Designing a minibinder for a YcxB-like protein

The target is a YcxB-like protein domain-containing protein from Flavobacteriales.

Target sequence: MSQNIIIEFAFNEKRERENQKFYFNYVWGKILKNWIKITACSAVFLFLGFYPIENFDTSFFYYFFKYGGICLTGYSLVMINQYFASKKHFKKEIDILIEKFRIKNEPHFIILNDQSIEFKNPFTTINTVWENTSYVISGDYILIIPINSLNYIIHKSEVSVFEFETIIEYLHKHSKHRK

Starting binder sequence: GLLLRRFFRFLRRAFYRRKIETLADYGIEVDPDNEALRRRFLRHYFGVDPDGDEEDAETEEDVTEILYEVHAERAAQ

Nothing here is measured: every structure and outcome is a computed prediction.

Round 1. What does lysine in place of Arg40, in the binder's second helix, do?

Result: Predicted affinity falls, and the starting design remains the incumbent. Arginine rests against target Leu150. Lysine keeps the charge, but this variant cannot be placed reliably on the target, so contacts offer no explanation.

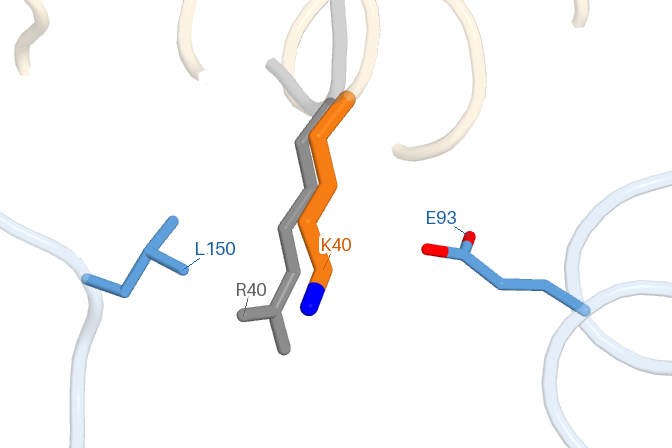
Lysine (orange) in place of binder Arg40 (gray), with target Glu93 and Leu150 (blue). Each close-up shows one of several predicted models, with close polar atoms joined by dashes; the text counts only contacts that most of the models share.

Round 2. How does isoleucine in place of Tyr16, in the binder's first helix, fare?

Result: It underperforms in silico and is dropped. Tyrosine only grazes target Gln82, and isoleucine makes no lasting contact. Its beta-branched side chain may also suit the helix less well.

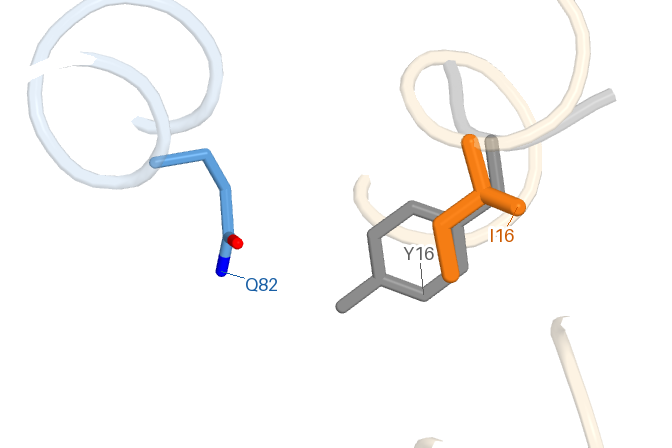
Isoleucine in place of binder Tyr16, with target Gln82.

Round 3. What about histidine in place of Thr22 in the binder's first helix, with tyrosine in place of Arg43 in its second?

Result: Predicted affinity rises, and both substitutions are kept. Where threonine had no stable contact, His22 hydrogen-bonds to the backbone of target Val27 and lies against Lys30. Tyr43 trades a salt bridge with target Glu93 for packing against His89 and Glu93, plus a backbone hydrogen bond to His89. Either ring could help by covering more surface, but their effects cannot be separated.

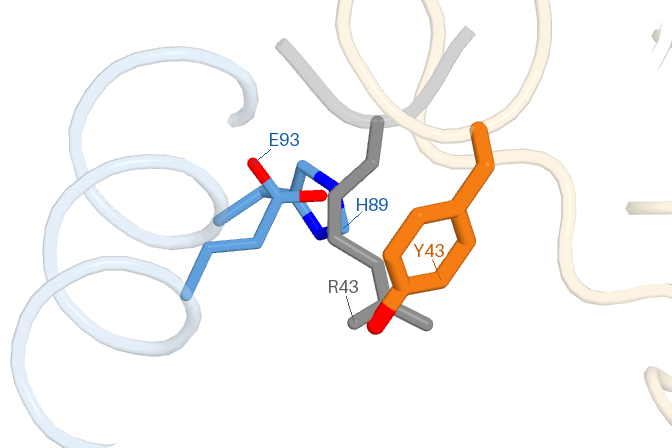
Tyrosine in place of binder Arg43, with target His89 and Glu93.

Round 4. What follows from asparagine in place of Ala14, in the binder's first helix, together with alanine in place of Tyr43?

Result: Predicted affinity falls sharply, so the incumbent stays. Asn14 packs against and hydrogen-bonds to target Tyr75, which alanine only brushed. Ala43 keeps its contacts with target His89 but loses Glu93. The cost could come from removing the ring, crowding position 14, or both.

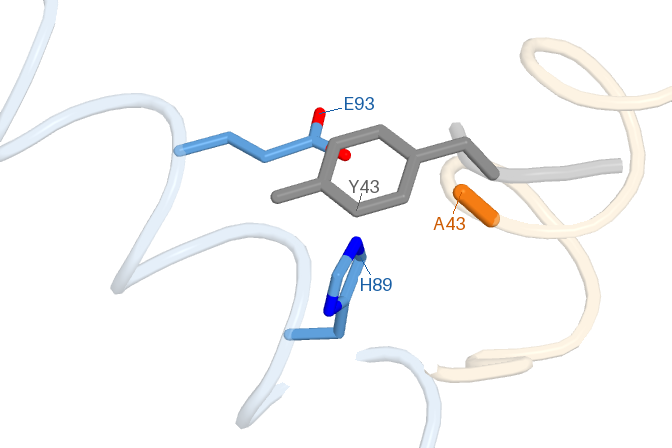
Alanine in place of binder Tyr43, with target His89 and Glu93.

Round 5. How does the binder respond to glutamine in place of Arg40?

Result: It outperforms the incumbent in silico and replaces it. Both side chains lean on target Leu150, so the contacts do not explain the gain. A neutral residue may suit that hydrophobic neighbor better than charged arginine or lysine.

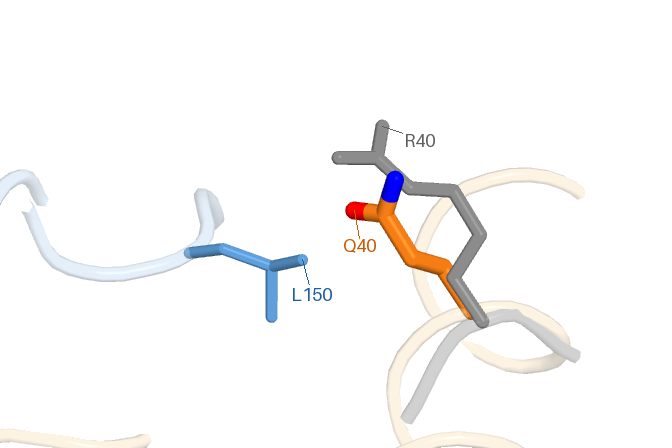
Glutamine in place of binder Arg40, with target Leu150.

Round 6. What happens with tyrosine in place of the binder's Ala14?

Result: The design underperforms badly in silico and is discarded. Tyrosine turns a faint contact with target Tyr75 into direct packing. Both larger residues tried here add contact yet accompany large losses, suggesting that the position needs a small side chain.

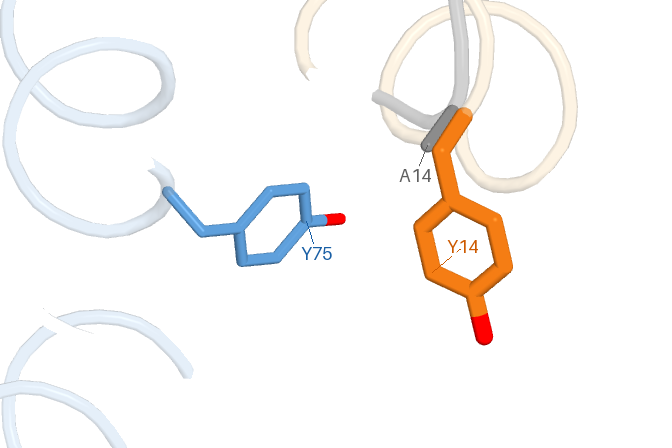
Tyrosine in place of binder Ala14, with target Tyr75.

Round 7. What comes of serine in place of the binder's Tyr16, with leucine in place of Ile28 in its loop?

Result: Predicted affinity falls steeply, and neither is kept. Ser16 still grazes target Gln82. Ile28 lightly touches target Tyr23, Val27, Ile145 and Asn151, whereas leucine reaches only Tyr23. The binder's second helix also loses its packing against target Asn148 and Leu150 and its hydrogen bond to His89. A reshaped loop might unsettle that helix, although serine could share the blame.

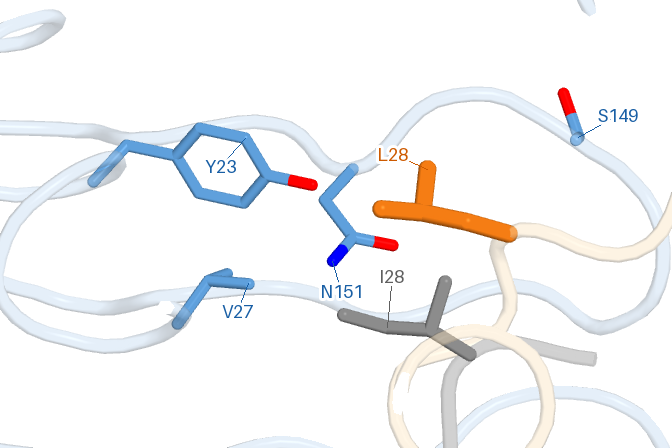
Leucine in place of binder Ile28, with target Tyr23, Val27, Ser149 and Asn151.

Round 8. How do phenylalanine in place of Leu11, in the binder's first helix, and aspartate in place of Glu29, in its loop, perform together?

Result: The pair underperforms in silico and is set aside. Leu11 sits against target Gly74 and Tyr75. Phenylalanine also reaches Cys71 and Val78, but binder Phe7 shifts off target Cys71 and binder Phe8 leaves target Gly74, so the ring may displace its neighbors. Either acid at position 29 merely skims target Asn148.

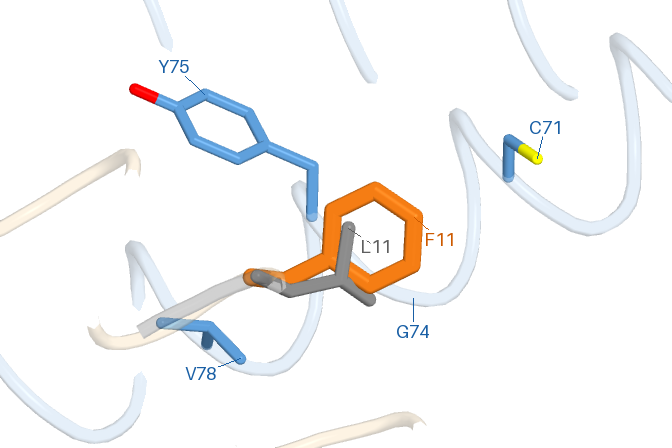
Phenylalanine in place of binder Leu11, with target Cys71, Gly74, Tyr75 and Val78.

Round 9. What is the effect of leucine in place of Tyr26, at the end of the binder's first helix?

Result: Predicted affinity rises, making this the new incumbent. Both residues pack against the target's own Tyr26. The compact, nonpolar leucine may fit that ring better, though the unchanged contact cannot confirm this.

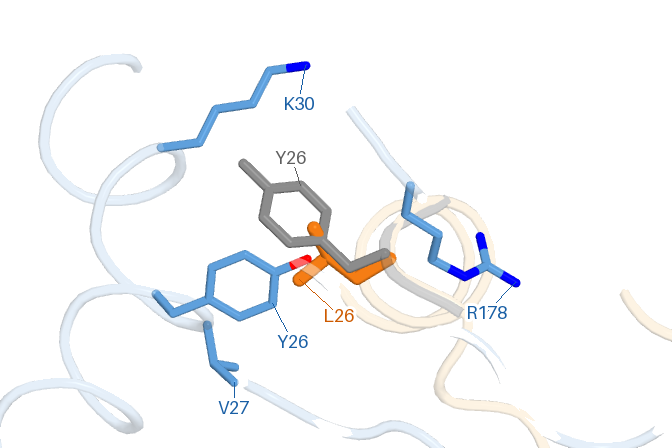
Leucine in place of binder Tyr26, with target Tyr26, Val27, Lys30 and Arg178.

Round 10. What does asparagine in place of the binder's Leu11 do?

Result: Predicted affinity falls a long way, and leucine stays. Asparagine loses hold of target Gly74 and Tyr75, and the binder shifts, giving up contacts as far off as target Asn148 and Leu150. A short polar amide is probably a poor cover for the flat surface beside a glycine.

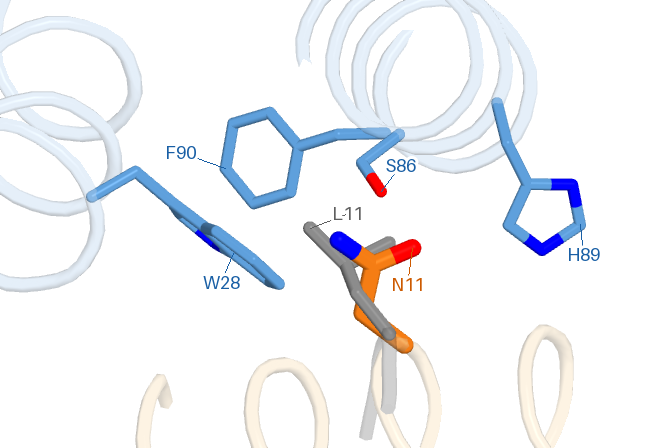
Asparagine in place of binder Leu11, with the old binder overlaid on the new pose and target Trp28, Ser86, His89 and Phe90 drawn.

Round 11. How does aspartate in place of the binder's Glu29 fare alone?

Result: Predicted affinity is about unchanged, and the incumbent stands. Both acids only brush target Asn148. This points to phenylalanine as the likelier cause of the loss in round 8.

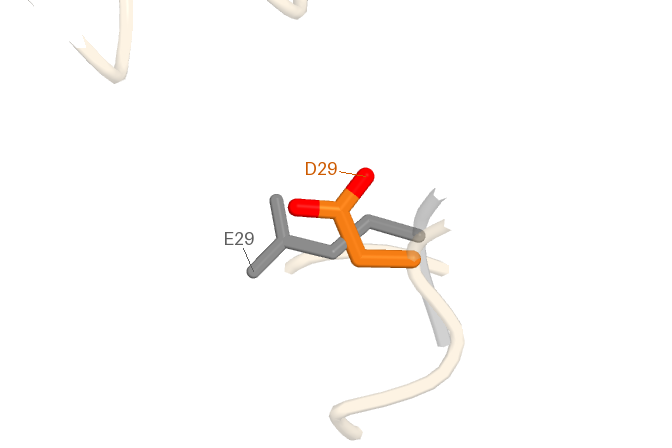
Aspartate in place of binder Glu29, with no target residue near enough to draw.

Round 12. What about aspartate in place of Gly27, in the binder's loop?

Result: The design performs about level in silico and is not adopted. Glycine scarcely meets target Ile145 and Arg178, while aspartate forms a salt bridge with Arg178 and a hydrogen bond to Ser134. The cost of stripping water from these groups, or of losing glycine's flexibility, may cancel the benefit.

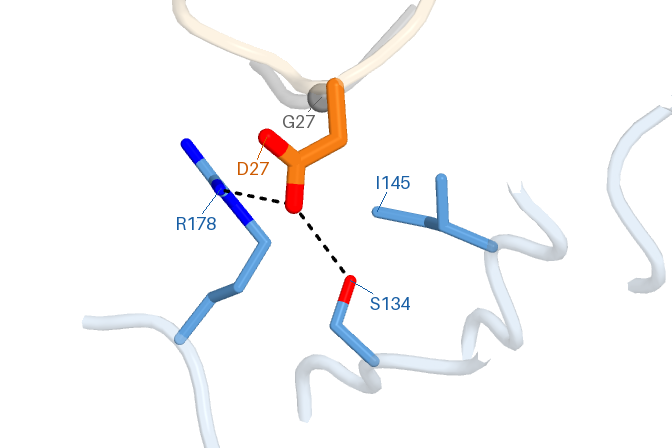
Aspartate in place of binder Gly27, with target Ser134, Ile145 and Arg178.

Round 13. What happens when the binder has lysine in place of Leu11 and valine in place of Ile28?

Result: It underperforms in silico, and both substitutions are dropped. Lysine keeps leucine's contacts and adds target Cys71 and Val78, but brings a charge to a largely nonpolar patch. Valine loses isoleucine's light touch on target Val27. Either change could be responsible.

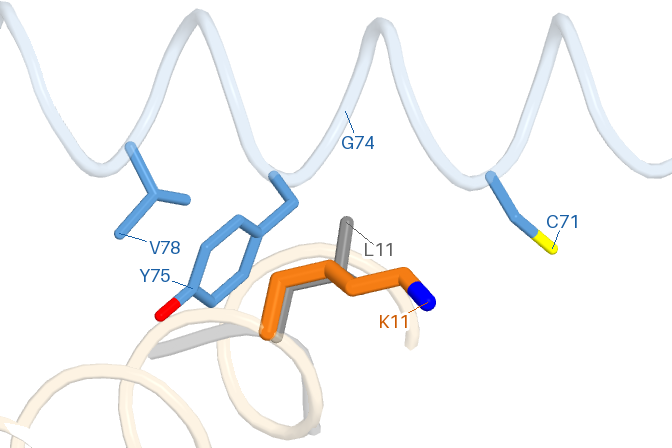
Lysine in place of binder Leu11, with target Cys71, Gly74, Tyr75 and Val78.

Round 14. What do aspartate in place of Glu29 and alanine in place of Val30 do in the binder's loop?

Result: Predicted affinity holds roughly steady, and the incumbent remains. Both positions still skim target Asn148. Binder Asp31 loses its backbone hydrogen bond to that residue at no evident cost.

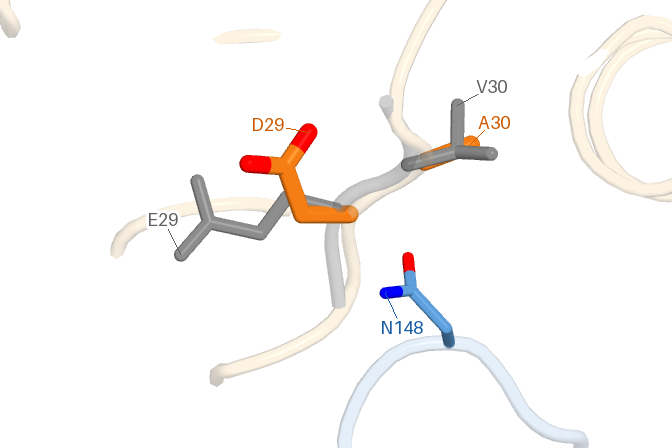
Aspartate and alanine in place of binder Glu29 and Val30, with target Asn148.

Round 15. How does tyrosine in place of Phe15, in the binder's first helix, combine with phenylalanine in place of Tyr43?

Result: The pair roughly matches the incumbent in silico and is not kept. Tyr15 retains target Tyr75, Val78, Met79 and Gln82 but loses Trp28 and Ile31. Phe43 preserves the contacts with target His89 and Glu93, suggesting that the hydroxyl there is dispensable.

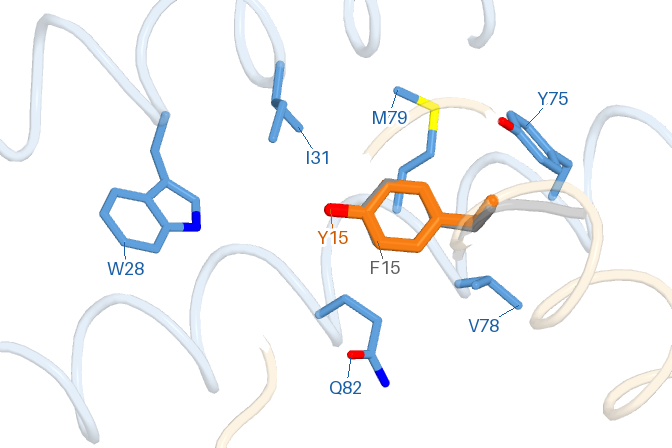
Tyrosine in place of binder Phe15, with target Trp28, Ile31, Tyr75, Val78, Met79 and Gln82.

Round 16. What is the effect of threonine in place of the binder's Val30?

Result: Predicted affinity hardly moves, so valine stays. These similarly shaped residues both just graze target Asn148, as befits a position at the edge of the interface.

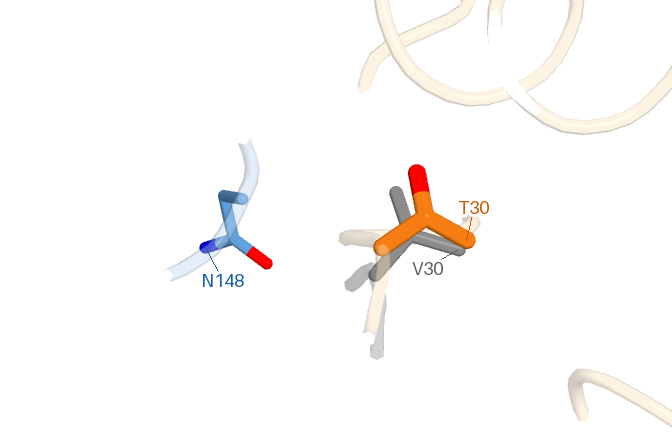
Threonine in place of binder Val30, with target Asn148.

The best design is the incumbent from round 9, carrying His22, Leu26, Gln40 and Tyr43. It far outperforms the starting design in silico, and its interface is predicted with confidence.

Final binder sequence: GLLLRRFFRFLRRAFYRRKIEHLADLGIEVDPDNEALRRQFLYHYFGVDPDGDEEDAETEEDVTEILYEVHAERAAQ

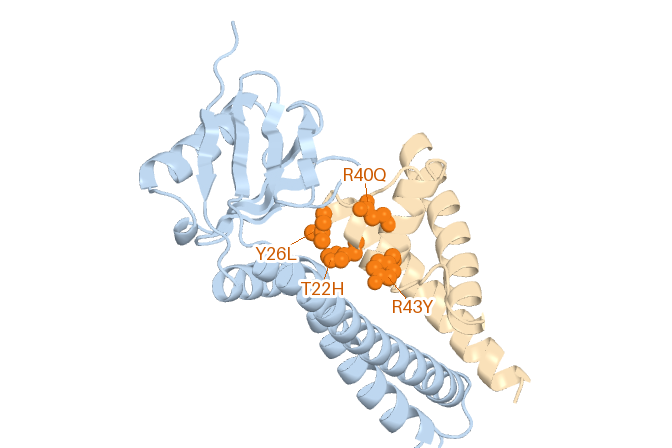
The final complex, with the target pale blue, the binder pale orange and side chains that differ from the start as orange spheres.

Against this target, the predictions favor a hydrophobic face on the binder's first helix. Phe7, Phe8 and Leu11 cover target Cys71, Gly74, Tyr75 and Val78, while aromatic Phe15 spans from that patch to target Trp28 and Ile31. Further along, they favor Leu26 against target Tyr26 and neutral Gln40 against target Leu150. Binder His22, bonded to the backbone of target Val27, and an aromatic ring at 43, against target His89 and Glu93, are supported as a pair. Binder His44 and Tyr45, never varied, hydrogen-bond to target Glu93 and Tyr23 respectively.

The predictions argue against a polar residue at binder position 11, and probably a bulkier one, as well as enlarging Ala14 or placing lysine at 40. Tyr16 and, less certainly, Ile28 are best left alone, while the substitutions tried at 27, 29 and 30 make little difference. Added contacts alone do not reliably raise predicted affinity.